The target was a protein from Pseudomonadota that contains an L,D-transpeptidase catalytic domain, and the sequence used may represent only part of it. The site comprised the strands and loops around a tryptophan-bearing segment of the target, together with neighbouring helices and its arginine-rich N-terminus. All structures and outcomes described here were predicted by computation, with no experimental affinity data behind them.

Target sequence: MRNRCSRPLSVQHLLAAAWLAAGVLAGPAVHAESVAAATATATPVAAHRFPAKSPSAALQPRRLADFGGTPVSAGVREVANWAFYTGDNQGRAVVILDKQAATVYAFDARGKLVASAPALVGLTVGDDTAPGVGDKPLAEVRDDEKTTPAGRFVAVPGWDDSGVDVVWIDYAGAVAMHRVIDKVRAERRPERLASPNAADRRISFGCINLPIPFYEQVLSPTVRQSGAIVYVLPETRSPREVFHSWDVTDPAAHPPA

Starting design: MMTIDEMFDELMAYAEEQGRDELKRRLRNLYETKSDDDLEYIFTRQLEDVEDGFEIIVRRSVI

Predicted structure:
């Protein structure tokens, strides 16, 4: 047994720590001995922030999302185009979850779709976090509380209470984006995630479970390097009601000057 | 290359500077209960976050 219990805190390491984490990312899945994280910053102080909002929308070209010919739902197309046209993403990358298709789409900060993946979403159709769901024992969460909330979320990298990294979207409701888990075999989450049927991908308590390669190679690096706004499309209301968005490709839909 | 004990000390110092007693308790629980391989992975990644300016934000998710 290791003799590490009750070890007193040493403060003599405060100034040296800033450089020691730069080189090795090792996961329970496997470290890629890549040093990509070590080259993340040319500006050390700025590296600890999400990319700030770009200069005002007037200084950025208004742009539409570039789907590269990938078919997406009308809701995904409209919200992606609206976000990049208006600058609602504030210069960050954009992630859109289509709960009805149980599919996530990741766009870079310039509006190009860079990847998509299947996702697990909450068991129950719904757009609101149940009150108190993040604070009660998981065993007490009822099926009707297992919803993935719709909304606009600022993605924040963080950790679960077992030391596993996650991306928080609704921290108050304990809703994260994370790797698919397999802690309860009867749920068959990895198998459900592989299903071509979106209805099979409703199983979570509200978190968004992702394929491990997509989480590790796309989502987590995007959030950590560029920041991300996550738009979770509603399924009981319209995207226009939730985001105050509109079809920016329709001139008649634009607000009055 | 930092040892696990050195990484733990650095993360505990971070938590102390932030006035986060709950984070100190969580870090100590990980240190006492996780394997050396798990701790090396977790603490390396958390120190990278601190170096990059990210706050260590920890909660039980609703999975």
């Amino acid at each position: 047994m290791r003799n590490r219990c009750s070890r007193p805190l040493s403060v003599q390491h405060l100034l040296a720590a800033a450089w020691l984490a730069a080189g090795v990312l090792a996961g329970p899945a496997v470290h890629a001995e890549s040093v990509a994280a070590a080259t993340a910053t040319a500006t050390p102080v700025a590296a600890h922030r999400f990319p700030a909002k770009s200069p005002s929308a007037a200084l950025q070209p208004r742009r539409l999302a570039d789907f590269g010919g990938t078919p997406v739902s009308a809701g995904v197309r409209e919200v992606a185009n609206w976000a990049f046209y208006t600058g609602d993403n504030q210069g960050r990358a954009v992630v859109i979850l289509d709960k009805q298709a149980a599919t996530v789409y990741a766009f870079d900060a310039r509006g190009k779709l860079v990847a998509s993946a299947p996702a697990l979403v909450g068991l129950t159709v719904g757009d609101d976090t149940a009150p108190g769901v993040g604070d009660k024992p998981l065993a007490e969460v009822r099926d009707d509380e297992k919803t993935t909330p719709a909304g606009r979320f600022v993605a924040v990298p963080g950790w679960d209470d077992s030391g596993v990294d996650v991306v928080w979207i609704d921290y108050a409701g304990a809703v994260a984006m994370h790797r698919v888990i397999d802690k309860v075999r009867a749920e068959r989450r990895p198998e459900r995630l592989a299903s071509p049927n979106a209805a099979d991908r409703r199983i979570s308590f509200g978190c968004i479970n992702l394929p491990i390669p997509f989480y590790e190679q796309v989502l987590s690096p995007t959030v950590r390097q560029s920041g991300a706004i996550v738009y979770v499309l509603p399924e009981t209301r319209s995207p226009r009601e939730v985001f105050h968005s509109w079809d920016v490709t329709d001139p008649a839909a634009h607000p009055p000057a | 290359m930092m040892t696990i004990d050195e990484m733990f000390d650095e993360l505990m110092a971070y938590a102390e500077e932030q006035g986060r007693d709950e984070l100190k308790r969580r870090l100590r629980n990980l240190y006492e209960t996780k394997s050396d391989d798990d701790l090396e992975y977790i603490f390396t990644r958390q120190l990278e976050d601190v170096e990059d300016g990210f706050e260590i934000i920890v909660r039980r998710s609703v999975i």

The starting design was a 63-residue minibinder with three helices and an extended C-terminal tail. At each step a substitution was made in the current lead, meaning the best design so far, and the variant was compared with that lead.

Consider first R26F, which was predicted to worsen binding greatly. Arg26, in the binder's second helix, had only grazed the target's Asp161, yet with phenylalanine there the complex could not be modelled with confidence. Losing a positive charge near the aspartate may have contributed, although so faint a contact hardly explained the size of the effect.

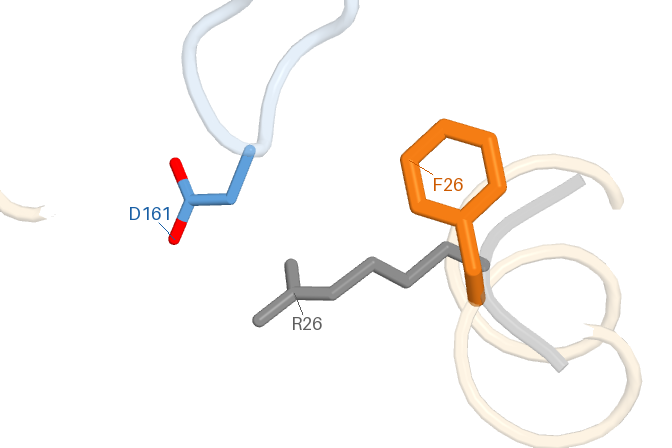
R26F beside target Asp161, with the variant laid onto the earlier pose; in the close-ups the old side chain is gray, the new one orange and target residues blue. Each close-up shows one of several predicted models, with close polar atoms joined by dashes; the description keeps to bonds found in a majority of the models.

With V58H in place, predicted binding fell sharply. Val58, in the tail, had rested against the target's Trp159 and formed a backbone hydrogen bond to its Tyr171. Histidine kept both and added a hydrogen bond to the backbone of target Asp160, but the binder shifted, and its Arg60 and Val62 lost their packing against target Asp161 and Val133, respectively. The larger, polar ring may have unsettled the rest of the tail.

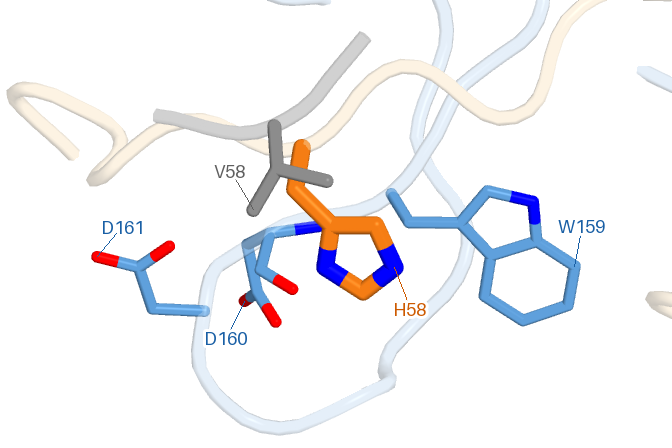
V58H with target Trp159, Asp160 and Asp161.

R59M appeared in the model to impair binding severely. The tail's Arg59 had formed a salt bridge with target Asp135, hydrogen-bonded to the backbone of Gly134, Tyr171 and Ala172, and lain against Trp168, Tyr171 and Ala174. Methionine retained only a backbone hydrogen bond with target Trp159. A long hydrophobic chain apparently could not replace the charge and hydrogen-bond donors of the guanidinium group.

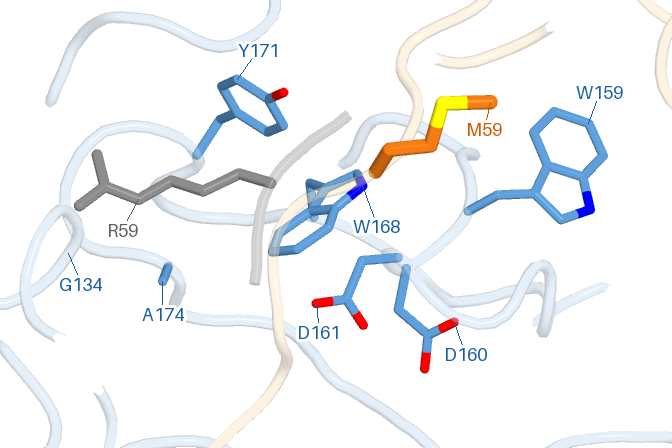
R59M among target residues including Gly134, Trp159, Trp168 and Tyr171.

E55V rendered the binder neither more nor less potent in the prediction. Glutamate and valine at this tail position both merely brushed the target's Pro157, which probably left little to gain or lose. The binder moved and its Lys34 gained a hydrogen bond to the backbone of target Ser162, but the starting design remained the current lead.

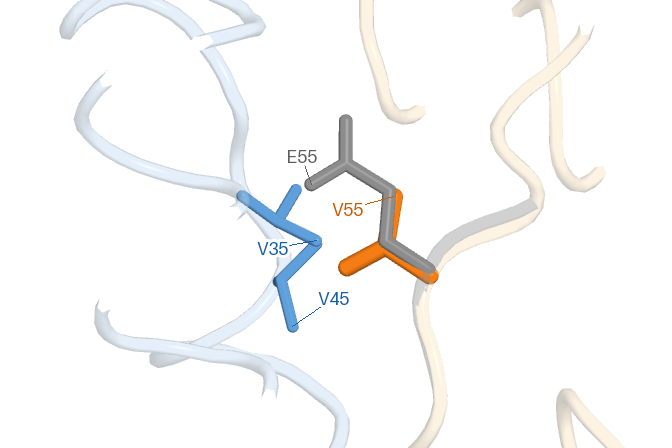
E55V with target Val35 and Val45, the old binder laid onto the new pose.

The effect of E51D on computed binding was strongly negative. Neither residue at this position in the third helix touched the target consistently. The binder shifted, however, so that its Asp49 lost a hydrogen bond to target Trp159 and a salt bridge with Arg224, while its Phe54 left target Pro157. Aspartate suits helices less well than glutamate, so the damage may have arisen within the binder.

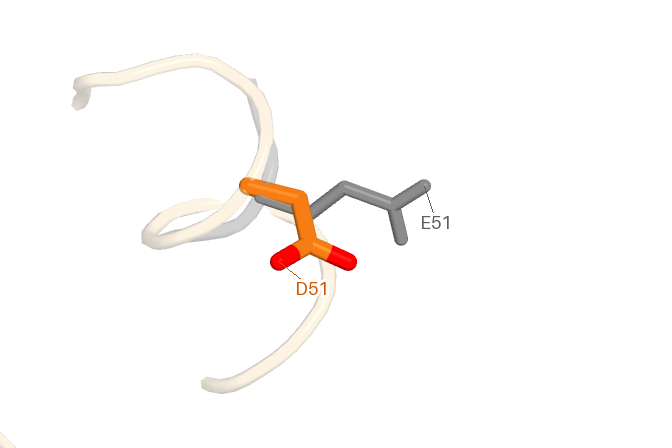
E51D, with the old binder laid onto the new pose and no target residue close enough to be drawn.

Consider next E32D, which left predicted binding about where it had been. Glu32, in the second helix, had no lasting partner on the target, and aspartate came only into marginal contact with the target's Met1 and Arg4. This position seemed peripheral enough to tolerate the shorter acid, and the substitution was not retained.

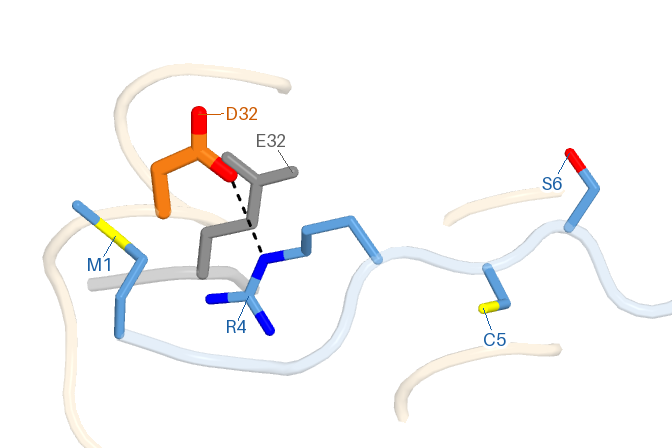
E32D near target Met1, Arg4, Cys5 and Ser6.

With I57P in place, predicted binding rose, and the variant became the current lead. Ile57, in the tail, had packed against target Tyr171 and shared a backbone hydrogen bond with Trp159. Proline preserved these, extended the packing to target Val156, Gly158 and Trp168, and added a backbone hydrogen bond to Trp168. Its compact ring probably fitted this hydrophobic surface while stiffening the tail. The pose also changed, bringing binder Asp5 and Tyr31 into contact with target Arg7.

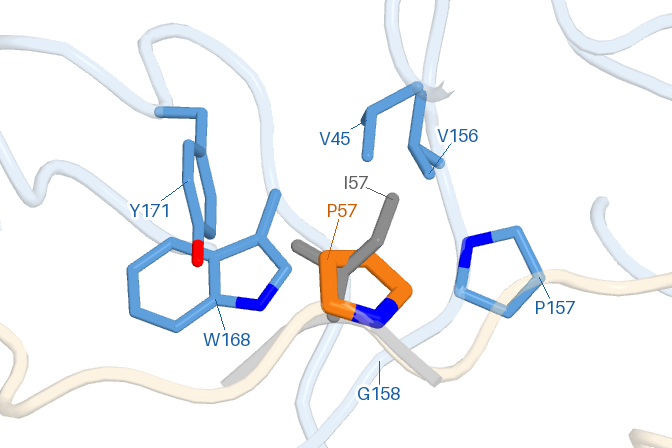
I57P with target Val156, Pro157, Gly158, Trp168 and Tyr171, the old binder laid onto the new pose.

L39E appeared to impair modelled binding drastically. Leu39, in the third helix, had made only slight contact with the target's Arg4, and the glutamate variant yielded no reliable complex. An acid might have seemed a natural partner for arginine, but the leucine may have mattered more for packing within the binder.

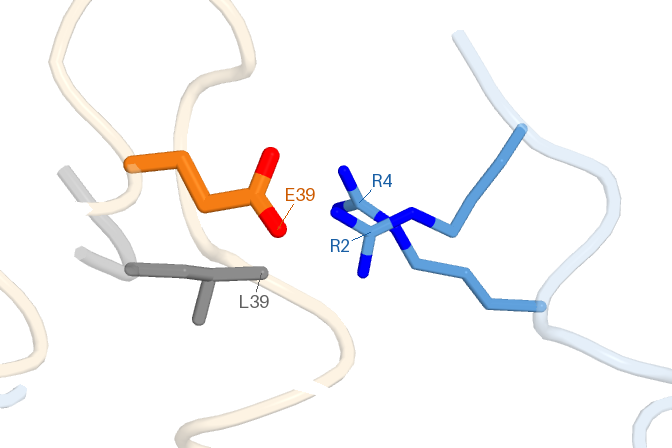
L39E near target Arg2 and Arg4, the variant laid onto the earlier pose.

L39M rendered the binder far less potent in the prediction. Methionine lost even the slight contact with target Arg4. As the binder shifted, its Asp9 and Tyr31 lost their bonds to target Arg7, and its Lys34 lost a backbone hydrogen bond to Arg4. Since both a charged and a hydrophobic replacement fared poorly, leucine's branched shape may have helped position the helices against the target's N-terminus.

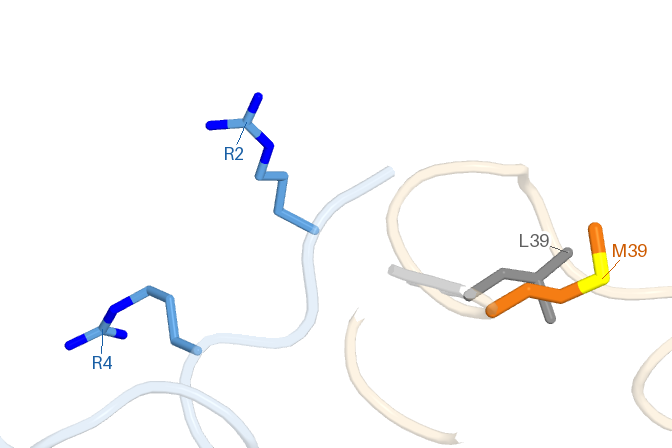
L39M near target Arg2 and Arg4.

The effect of G19M on predicted binding was heavily negative. Gly19 lay in the loop between the first two helices and had no persistent target contact, yet methionine left the binder without a dependable placement. The contacts offered no explanation, but glycine can adopt turn conformations that strain other residues.

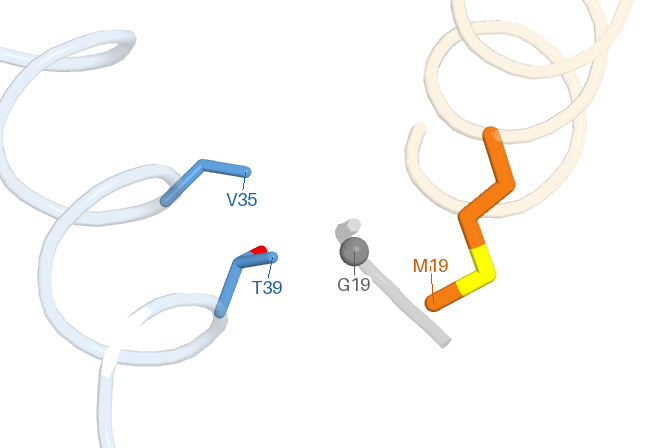
G19M with target Val35 and Thr39, the variant laid onto the earlier pose.

Consider G19W, which was predicted to weaken binding by a wide margin. Tryptophan, like glycine, made no regular contact with the target, but the binder moved and its Asp5, Asp9 and Tyr31 lost interactions with target Arg7. Both results at this position were consistent with a turn that could not accommodate a large side chain.

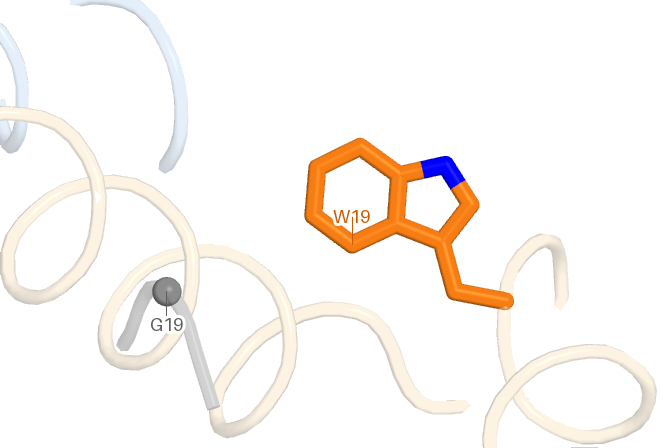
G19W, with the old binder laid onto the new pose and no target residue close enough to be drawn.

With Y31L in place, computed binding fell steeply. Tyr31, in the second helix, had lain against the target's Arg4 and Arg7 and hydrogen-bonded to both, using its backbone for Arg4. No trustworthy complex emerged with leucine, which lacks the aromatic face and hydroxyl group that suit tyrosine to arginine partners.

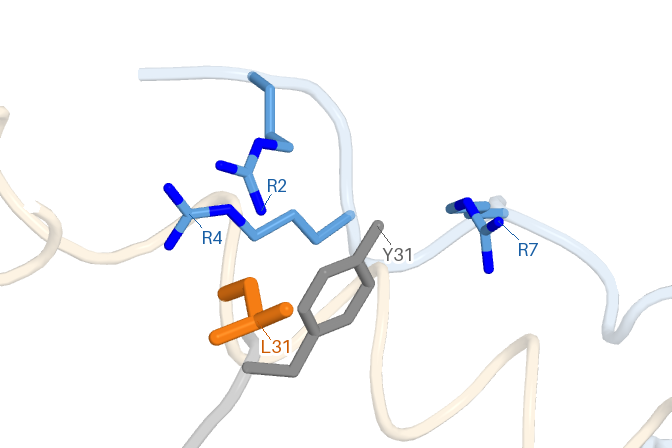
Y31L with target Arg2, Arg4 and Arg7, the variant laid onto the earlier pose.

R26Y appeared in the prediction to impair binding greatly. In the current lead, Arg26 had come to form a salt bridge with target Asp161, and the tyrosine variant could not be placed with any certainty. As with phenylalanine, a neutral ring had replaced a flexible cation, suggesting that positive charge was useful beside this aspartate.

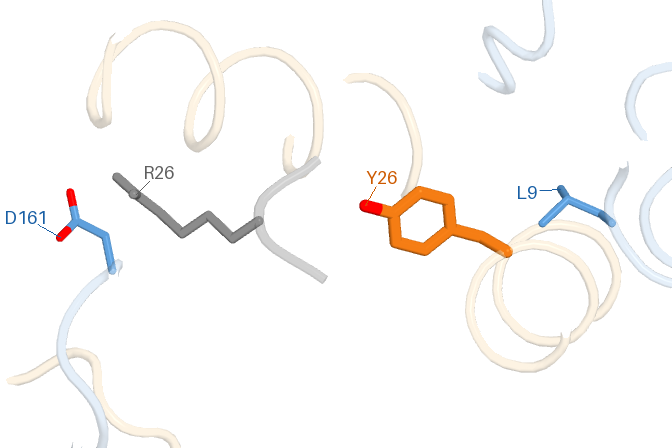
R26Y with target Leu9 and Asp161, the variant laid onto the earlier pose.

Q46F rendered the binder more potent in the prediction, and the variant became the current lead, carrying I57P with it. Gln46, in the third helix, had already rested on the target's Trp159, and phenylalanine kept the same partner, probably offering the indole a better hydrophobic surface. In the adjusted pose, binder Val58 also packed against Trp159. The gain came despite the loss of some contacts, including the salt bridge from binder Asp9 to target Arg7.

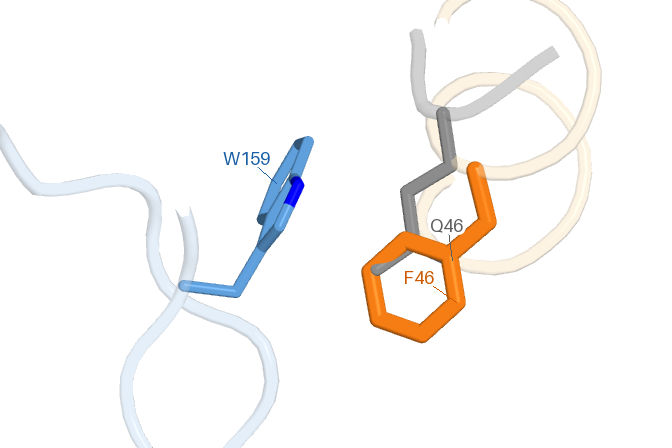
Q46F against target Trp159.

The effect of F46S on modelled binding was sharply negative. Once serine replaced the ring that had covered target Trp159, no convincing complex was obtained. The order of phenylalanine, glutamine and serine suggested that this position benefited from a side chain large enough to reach the tryptophan, and preferably a hydrophobic one.

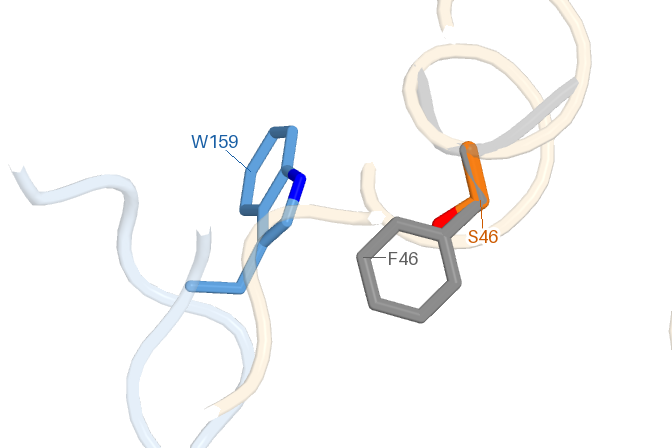
F46S beside target Trp159, the variant laid onto the earlier pose.

Consider E32M, which left predicted binding essentially unchanged. In the current lead, Glu32 shared a backbone hydrogen bond with target Arg2, whereas methionine lay against target Cys5. Binder Asp9 regained its salt bridge with target Arg7 without evident benefit, and the substitution was not carried forward. Together with E32D, this indicated a tolerant position.

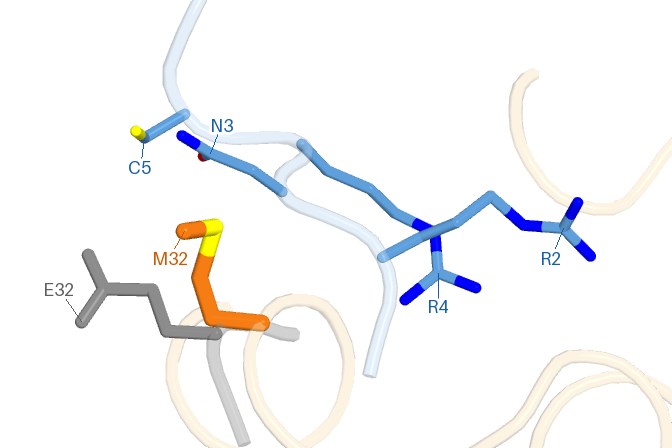
E32M near target Arg2, Asn3, Arg4 and Cys5.

With R59D in place, predicted binding dropped severely, and the model gave no credible arrangement of the complex. Arg59 had still been paired with target Asp135 and bonded to the surrounding backbone. Aspartate was presumably too short to reach those partners, and it brought negative charge to an acidic site. Neither replacement tried here could supply arginine's charge or side-chain hydrogen-bond donors.

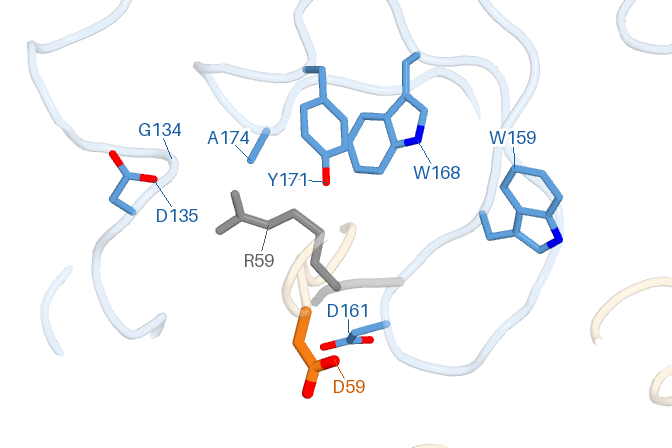
R59D among target residues including Asp135, Trp159, Asp161 and Trp168, the variant laid onto the earlier pose.

The best design overall therefore combined I57P and Q46F. It was predicted to bind far better than the starting design, and its interface was modelled with confidence.

Final design: MMTIDEMFDELMAYAEEQGRDELKRRLRNLYETKSDDDLEYIFTRFLEDVEDGFEIPVRRSVI

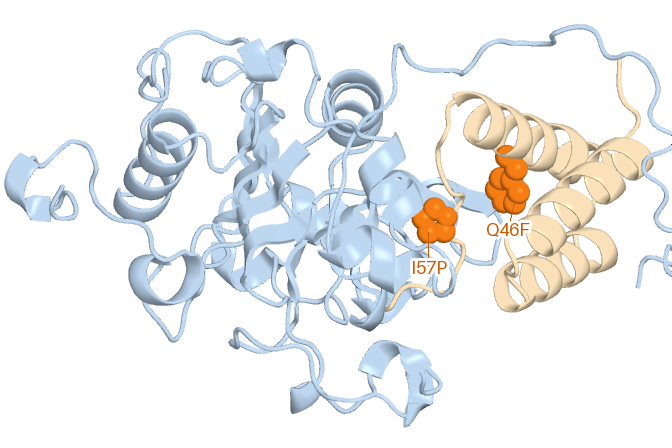
The whole final complex, with the target pale blue, the binder pale orange and the side chains that differ from the start shown as orange spheres.

The predictions favored a binder whose extended tail paired with the target's backbone at Trp159. Within that tail they favored proline at position 57 against target Trp168 and Tyr171, valine over histidine at 58, and arginine at 59 to engage target Asp135 and nearby carbonyls. Binder Val62 and Ile63 supplied hydrophobic packing around target Phe205, although neither was varied. On the helices, the preferred side chains were an aromatic ring at 46 against target Trp159, arginine at 26 beside target Asp161, and tyrosine at 31 against the target's N-terminal arginines. Binder Asp49, also never varied, linked target Trp159 and Arg224.

Positions 32 and 55 tolerated the substitutions tried. The predictions argued against removing the positive charge at 26 or 59, placing a small polar residue at 46, or giving up the tyrosine at 31. They also favored keeping Gly19, Leu39 and Glu51, which had little or no target contact when tested but may have maintained the shape that presented the other side chains to the target.